# Editing an antibody Fv against ribosomal protein bL12

The binder covers a short loop, its flanking helices and a neighboring patch of strand and helix on large ribosomal subunit protein bL12 from Burkholderia cenocepacia.

Target: MAIAKEDILAAVEGMTVLELNELVKAFEEKFGVSAAAVAVAGPAGGGAAAAAEEKTEFTVVLAEAGANKVSVIKAVRELTGLGLKEAKDLVDGAPKPIKEGVDKAAAEEAKKKLEEAGAKVEVK

Starting Fv: VH: QVQLVQSGAEVKKPGSSVKVSCKASGGTFSDDDYHWVRQAPGQGLEWMGGIYPDIGDTDYNQRFKGRVTITADESTSTAYMELSSLRSEDTAVYYCARDNSEGNVYYYIAYWGQGTLVTVSS VL: DIVMTQTPLSLSVTPGQPASISCRSSQSLRSLTGLIILHWYLQKPGQSPQLLIYFLSNRNSGVPDRFSGSGSGTDFTLKISRVEAEDVGVYYCMQQFQLPYTFGQGTKLEIK

Structure prediction before any mutation:
């Protein structure tokens, strides 16, 4: 059966995050593959640090633009591909989320770039 | 219709300066960013720097910082690039280019001027 | 600086046949928002560059649908499904992800 990949992508675009997660699980079970990173190793992770469970998705929040708005606007444009007007509006409206649902490495890199530009950034 | 019209070809001696103009029409001048890209004979494209009129700032390729000055005059909708201390290896076609962010939340270089040949020879 | 490497540097194609041009970046061009900030330009003989594809796969207004872009965060491909005589010129990939913005070396397309 040849369902076009464009039809699949359109269906996925309409999904909530929860629905997409369930779809990924179903794919993993059906095809015998795992998209999960190696979890914290089983017995080594036996500590009951419930609140410290490793997140896989983060939100990058521009908390404050700082004294050099121009530098922060340019950093936001580079990070997001937003046009100048949209990046300026985002910075002027801080605190604002820049992007939700990014991995840890992307979130930390974004934080570093924005802090180098003079912003205060939270990764939640 | 966005258009970028550049000043005419120039012949310069080593050690002098050249200033190339780029007159923009269509859209609002300060809504977009402007870039300068050069192309030496038989060579590829090299980004030199850009100007962001709305926020009043510039960026330069490190290779050219110190010799390149990019400015804009909003009243005439014109961007300028000045290259000083010219050398024979600065012989190239110099293009101005304009981002397209109007009517779009994202930006990308979309419009190019016709190019200006600058020849540096003794 | 992000290095953009194109292959091949020269391509000779029979009219009506497909063509494929590869571009590789020295690091990911994926933005925080998931956009891949990679553009394709065509410079026809004696002309200025013109935008073909922006953000990996979006065709610029007026670009025929025989042009398509695809790729990952570091490996990108421009495809022409049926090459025509007016497609002659030099194709450049360009990253606008990180300063300084950089171009690939160019791929010259000729009709044989």
């Amino acid at each position: 059966m040849a369902i076009a990949k464009e039809d699949i992508l359109a269906a996925v675009e309409g999904m909530t995050v929860l629905e997409l997660n369930e779809l990924v699980k179903a794919f993993e079970e059906k095809f015998g593959v795992s998209a999960a990173a190696v979890a914290v190793a089983g017995p080594a992770g036996g500590g009951a640090a419930a609140a410290a469970e490793e997140k896989t998705e983060f939100t990058v929040v521009l908390a404050e633009a700082g004294a050099n708005k121009v530098s922060v606007i340019k950093a936001v444009r580079e990070l997001t591909g937003l046009g100048l007007k949209e990046a300026k509006d985002l910075v002027d409206g801080a605190p604002k989320p820049i992007k939700e649902g990014v991995d840890k490495a992307a979130a930390e890199e974004a934080k570093k770039k924005l802090e180098e530009a003079g912003a205060k950034v939270e990764v939640k | 219709q966005v258009q970028l019209v550049q000043s005419g070809a120039e012949v310069k001696k080593p050690g002098s300066s050249v200033k190339v103009s780029c007159k923009a029409s269509g859209g609002t001048f300060s809504d977009d960013d402007y870039h300068w890209v050069r192309q030496a004979p038989g060579q590829g494209l090299e980004w030199m720097g850009g100007i962001y009129p709305d926020i009043g700032d510039t960026d330069y390729n490190q290779r050219f910082k110190g010799r390149v000055t990019i400015t804009a005059d909003e009243s005439t909708s014109t961007a300028y690039m000045e290259l000083s201390s010219l050398r024979s290896e600065d012989t190239a076609v110099y293009y101005c280019a304009r981002d397209n962010s109007e009517g779009n939340v994202y930006y990308y270089i979309a419009y190019w001027g016709q190019g200006t040949l600058v020849t540096v020879s003794s | 600086d992000i290095v953009m490497t194109q292959t091949p540097l020269s391509l000779s194609v029979t009219p009506g046949q497909p063509a494929s041009i590869s571009c590789r970046s020295s690091q990911s061009l994926r933005s925080l928002t998931g956009l891949i900030i990679l553009h394709w330009y065509l410079q026809k003989p004696g002309q200025s560059p013109q935008l073909l594809i922006y953000f990996l796969s979006n065709r610029n207004s007026g670009v025929p649908d025989r042009f398509s872009g695809s790729g990952s965060g570091t490996d990108f491909t421009l495809k022409i499904s049926r090459v025509e005589a007016e497609d002659v010129g030099v194709y450049y990939c360009m990253q606008q992800f990180q300063l300084p913005y950089t171009f690939g070396q160019g791929t010259k397309l000729e009709i044989k």

All structures and binding effects are computed with a model, not measured. Numbering is sequential along each chain; binder residues carry a VH or VL prefix, and unprefixed residues belong to the target.

Initially, VH aspartates pair with helical K74 and R77, CDR-H3 follows the G81–G83 loop, and CDR-L1 meets the helix end at L79 and T80. Each mutant is compared with the parent, the best design so far.

## 1. VH Y52->I and VL T33->L

Together, VH Y52->I and VL T33->L are predicted to boost binding. In CDR-H2, the tyrosine lies against K74, whereas isoleucine meets L84. In CDR-L1, leucine gives up threonine's hydrogen bond to the T80 backbone but extends to L82 and K99, and VL S31 now bonds to that backbone. Better nonpolar contact may explain the gain, though neither edit is isolated. Both carry forward.

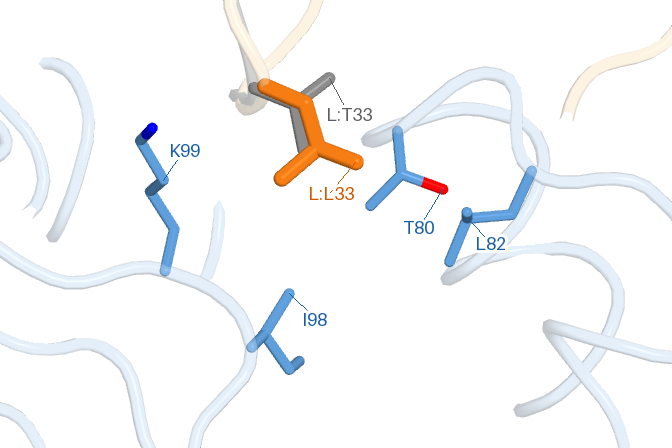
VL T33->L beside T80, L82, I98 and K99, with the old side chain gray, the new one orange and target residues blue. These views use one predicted model apiece and draw its polar contacts as dashes; the text follows the consensus of the predictions, so the two can differ.

## 2. VH D57->V and VL R30->H

The predicted effect of VH D57->V with VL R30->H is neutral. Valine in CDR-H2 still touches K74 but loses the salt bridge and the V70 contact. New contacts from VH I55 to L84 and K88 may compensate. Neither residue at VL 30 engages the target steadily. The parent stays.

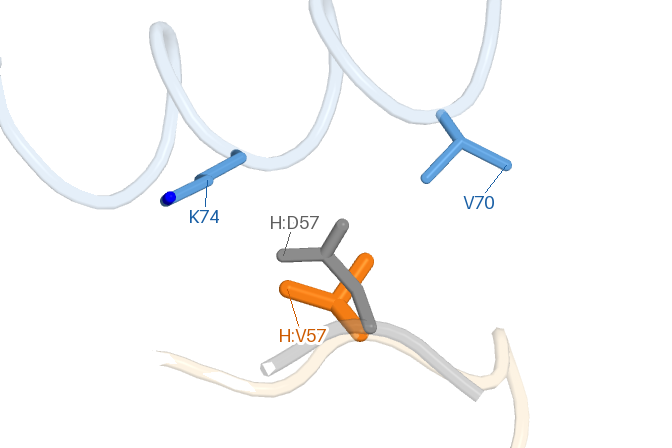
VH D57->V near V70 and K74.

## 3. VH I52->W and VH D59->Y

The mutant carrying VH I52->W and VH D59->Y ranks worse and is dropped. Tryptophan keeps the L84 contact and adds I73, K74 and R77, while tyrosine forfeits a salt bridge to K74 and finds no stable partner. The lost charge pair may outweigh the extra contact, or the bulk may suit CDR-H2 poorly.

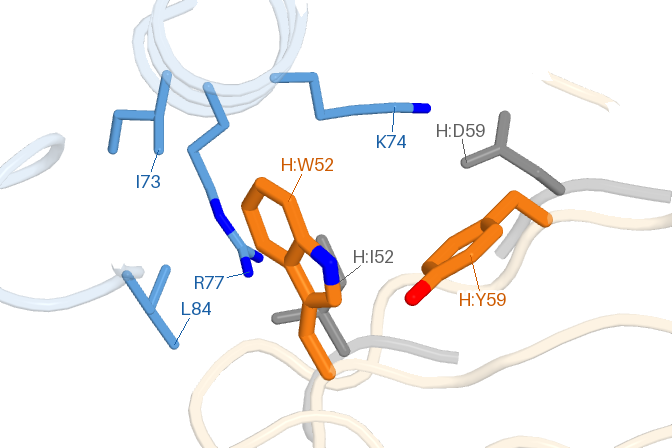
VH I52->W and VH D59->Y with I73, K74, R77 and L84.

## 4. VL S31->F

VL S31->F is predicted to diminish binding sharply. The parent's serine sits against T80 and hydrogen-bonds to its backbone; with phenylalanine, the binder cannot be placed reliably. A large ring without a hydroxyl plausibly fits this helix end badly, but no dependable contacts confirm that.

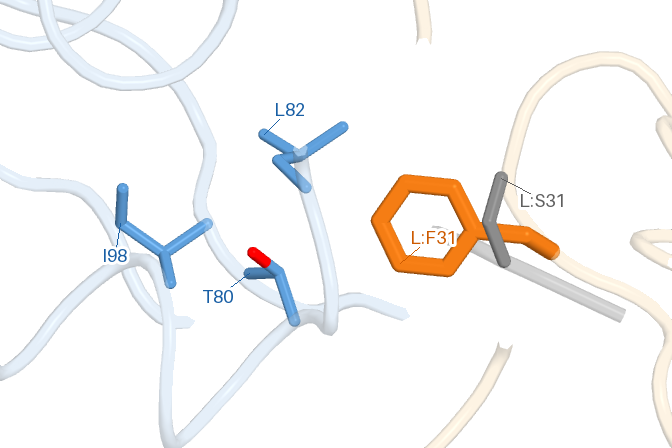
VL S31->F near T80, L82 and I98, with the old binder overlaid on the new pose.

## 5. VH V105->N and VH Y107->D

Combining VH V105->N and VH Y107->D is predicted to be harmless but brings no gain, so the parent stands. Both CDR-H3 positions keep their backbone hydrogen bonds, to G83 and G81 respectively. Aspartate trades much of the ring's contact for a salt bridge with R77, and VH D31 gains one with K85. The preserved backbone pairing may explain this tolerance.

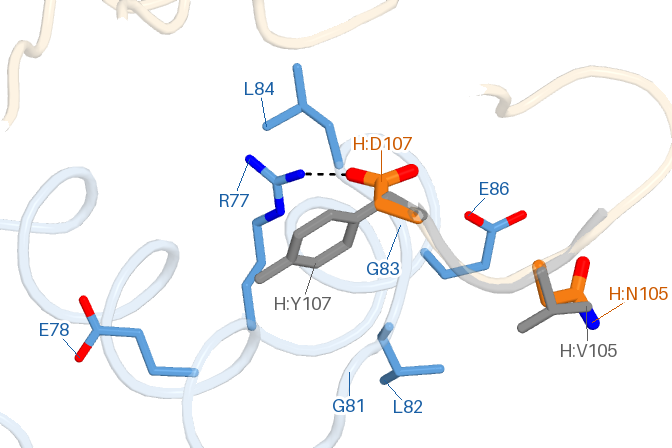
VH V105->N and VH Y107->D around R77, G81, G83 and E86.

## 6. VH D33->L and VL L99->K

The pairing of VH D33->L and VL L99->K is computed to be highly unfavorable. Leucine in CDR-H1 only grazes R77, where aspartate forms a salt bridge. Lysine in CDR-L3 turns a marginal E78 contact into a salt bridge but approaches the likewise positive K74. The lost pairing, the repulsion or both could be responsible.

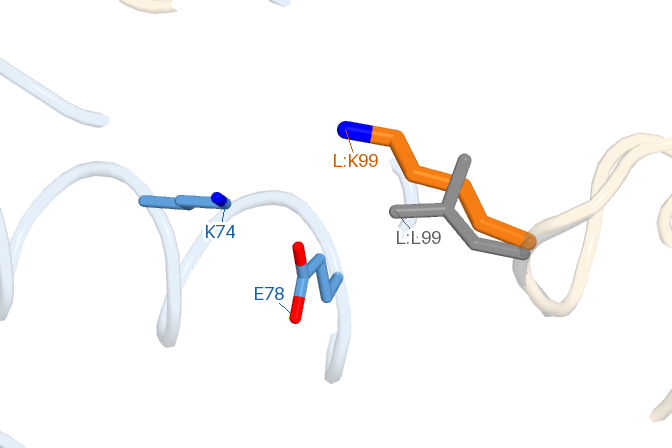
VL L99->K near K74 and E78, with the old binder overlaid on the new pose.

## 7. VH V105->P

VH V105->P is predicted to be helpful and joins the parent. Like valine, proline touches E86 and makes a backbone hydrogen bond with G83, so the contacts do not explain the gain. Its ring may hold CDR-H3 in a shape suited to the target loop.

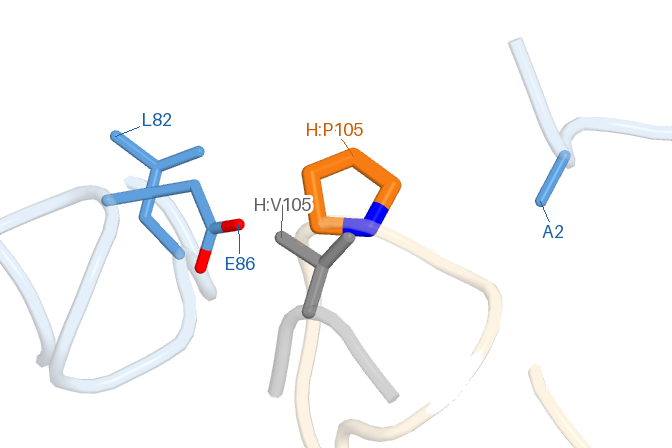
VH V105->P with L82 and E86.

## 8. VH D54->E and VL S31->L

With VH D54->E and VL S31->L, the design ranks far worse. Glutamate in CDR-H2 preserves the L84 contact and K88 salt bridge. Leucine still touches T80 but cannot supply serine's hydrogen bond; the binder shifts, and VL L32 loses its backbone bond with L79. These losses suggest CDR-L1 as the cause, although this mutant does not separate the edits.

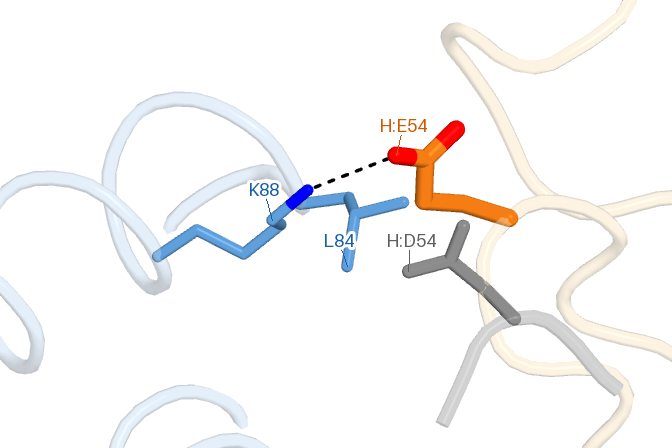
VH D54->E beside L84 and K88.

## 9. VL S31->L and VL L99->Y

For VL S31->L with VL L99->Y, the predicted effect is strongly negative. Tyrosine, like the leucine it replaces, merely brushes E78. VL L31 rests against L79 and T80 without serine's hydrogen bond. Again the binder moves and VL L32 loses its bond to L79, which a new hydrogen bond from VL R30 to S34 apparently cannot offset.

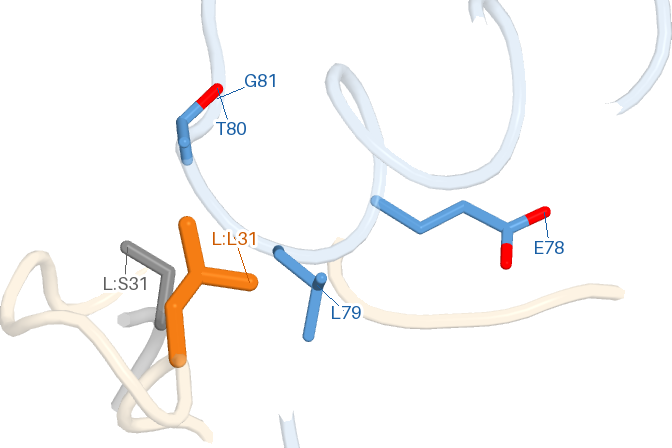
VL S31->L beside E78, L79, T80 and G81.

## 10. VL S31->L

Alone, VL S31->L is predicted to be very harmful. In place of the serine-to-T80 arrangement, the model finds no trustworthy binding geometry. This edit is therefore sufficient for a large loss and probably accounts for much of the damage in mutants 8 and 9.

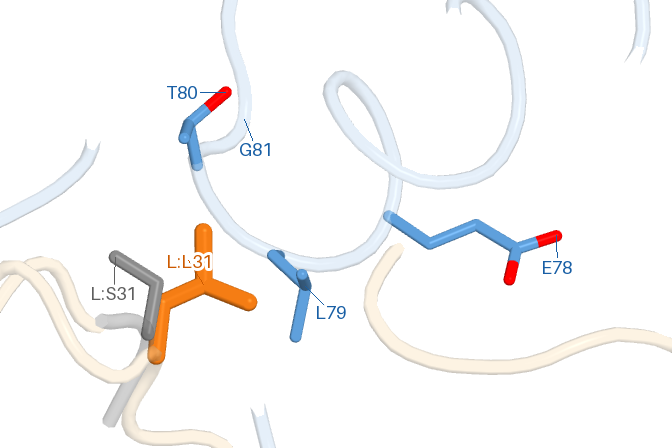
VL S31->L with target residues E78 through G81.

## 11. VL L32->Y

VL L32->Y is computed to be strongly unfavorable. The parent's leucine lies against K99 and A110. Tyrosine keeps these contacts and the L79 backbone bond, adds contact with L79 and A106, and hydrogen-bonds to the A106 backbone, while VL L33 loses touch with K99. The contacts do not readily explain so large a loss; the ring may crowd the space between strand and helix.

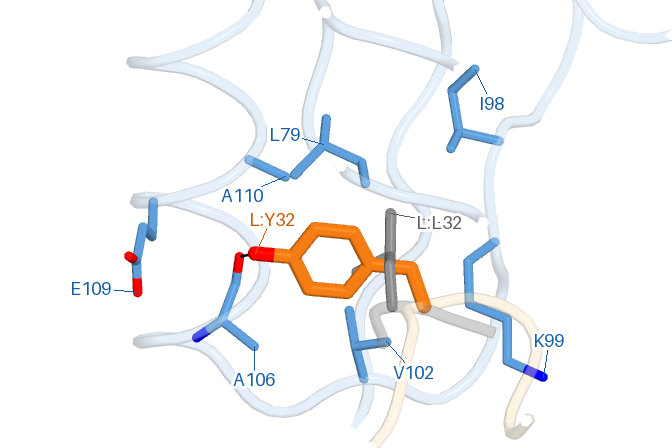
VL L32->Y among L79, K99, A106 and A110.

## 12. VH N104->T and VL L99->K

The mutant with VH N104->T and VL L99->K ranks better and becomes the parent. Threonine in CDR-H3 lightly touches E86, whereas asparagine has no steady partner. Lysine, like leucine, only skims E78. These faint contacts explain little, though attraction to E78 may contribute, and neither edit can be credited alone. Lysine's acceptance here suggests that VH D33->L is the main liability in mutant 6.

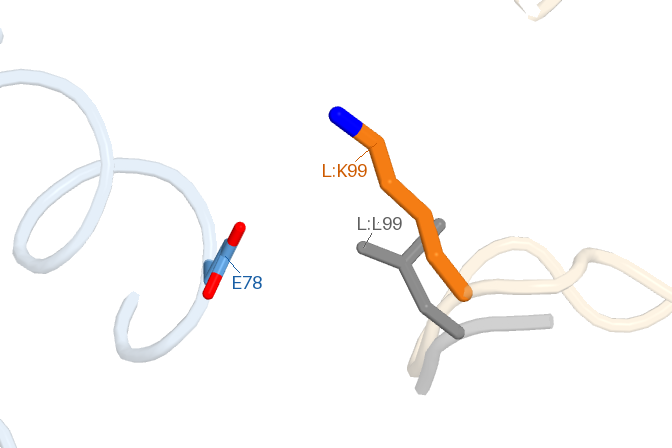
VL L99->K near E78.

## 13. VL S31->L

On the updated parent, VL S31->L is predicted to diminish binding greatly. Leucine stays against T80, but both serine's hydrogen bond and the backbone bond from VL L32 to L79 disappear. VH Y107 also loses its bond to the R77 backbone. The serine appears to help seat its neighbor at the helix end.

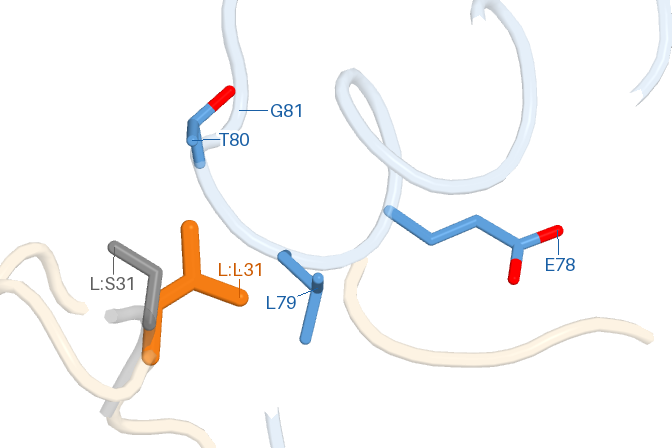
VL S31->L alongside E78, L79, T80 and G81.

## 14. VL L33->S

VL L33->S has a negative predicted effect, so leucine stays. Serine keeps the T80 contact and bonds to its backbone but no longer reaches L82 or K99, and VL S31 disengages from T80. This roughly reverses the CDR-L1 changes in mutant 1 and supports a preference for nonpolar reach here.

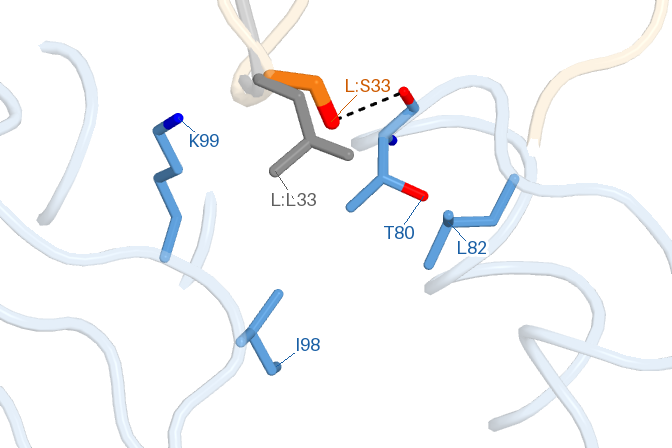
VL L33->S with T80, L82, I98 and K99.

## 15. VH D54->E and VH D57->A

VH D54->E plus VH D57->A ranks about level with the parent and is not adopted. Glutamate maintains the L84 contact and K88 salt bridge. Alanine touches K74 without a charge pair, while the VH T58 backbone gains a hydrogen bond to that lysine. As in mutant 2, the VH D57 salt bridge appears dispensable, perhaps because VH D59 also pairs with K74.

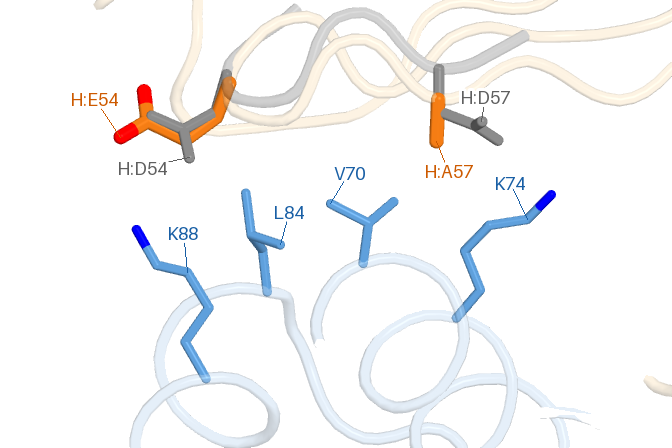
VH D54->E and VH D57->A with V70, K74, L84 and K88.

## 16. VH Y107->H

VH Y107->H is computed to be neutral, leaving the parent unchanged. Histidine retains the G81 backbone bond and contacts with R77, G81 and G83. It loses L82 and hydrogen-bonds to the R77 side chain instead of its backbone. As in mutant 5, backbone pairing seems to matter more than the particular side chain.

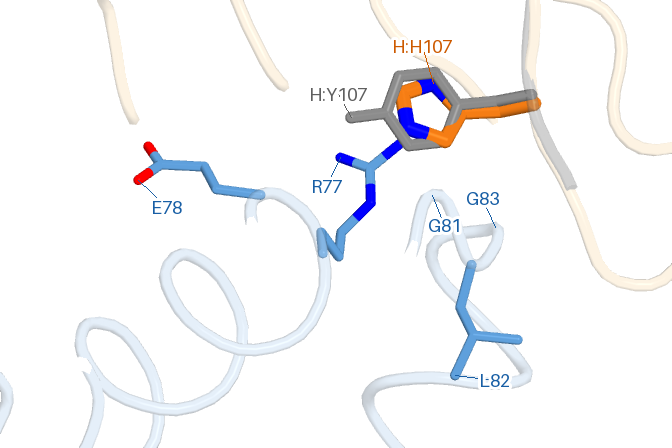
VH Y107->H beside R77, G81, L82 and G83.

## The final design and what the target favors

The best design is mutant 12, which ranks far better than the start and has a confidently predicted interface. It carries VH Y52->I, VH N104->T, VH V105->P, VL T33->L and VL L99->K.

Final Fv: VH: QVQLVQSGAEVKKPGSSVKVSCKASGGTFSDDDYHWVRQAPGQGLEWMGGIIPDIGDTDYNQRFKGRVTITADESTSTAYMELSSLRSEDTAVYYCARDNSEGTPYYYIAYWGQGTLVTVSS VL: DIVMTQTPLSLSVTPGQPASISCRSSQSLRSLLGLIILHWYLQKPGQSPQLLIYFLSNRNSGVPDRFSGSGSGTDFTLKISRVEAEDVGVYYCMQQFQKPYTFGQGTKLEIK

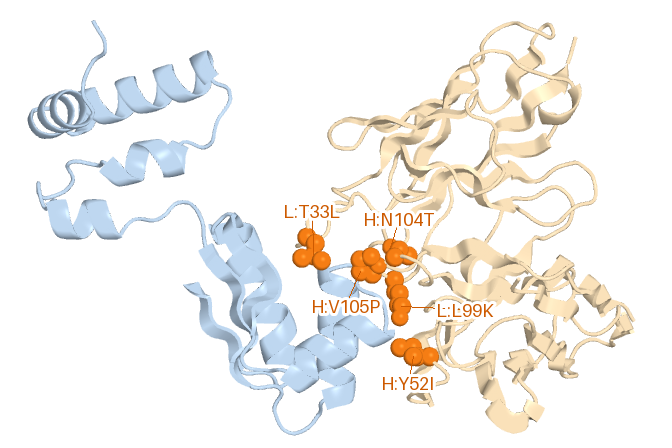
The final complex, with the target pale blue, the binder pale orange and side chains that differ from the start as orange spheres.

The predictions favor a closely fitted CDR-L1: a small hydrogen-bonding serine at VL 31 against T80, leucine at VL 32 with its backbone bonded to L79, and leucine at VL 33 reaching L82 and K99. Along the target loop, they favor backbone pairing from VH 105 and VH 107, with proline preferred at the former and tyrosine or histidine comparable at the latter.

The basic helical surface is modelled to suit acidic partners, namely VH D33 for R77, VH D59 for K74 and either acid at VH 54 for K88, alongside nonpolar VH I52 against L84. VH 57 appears more permissive. The predictions argue against bulky nonpolar residues at VL 31, tyrosine at VL 32 and serine at VL 33. Less certainly, because the evidence comes from paired edits, they also disfavor tryptophan at VH 52 and removing the acids at VH 33 or VH 59.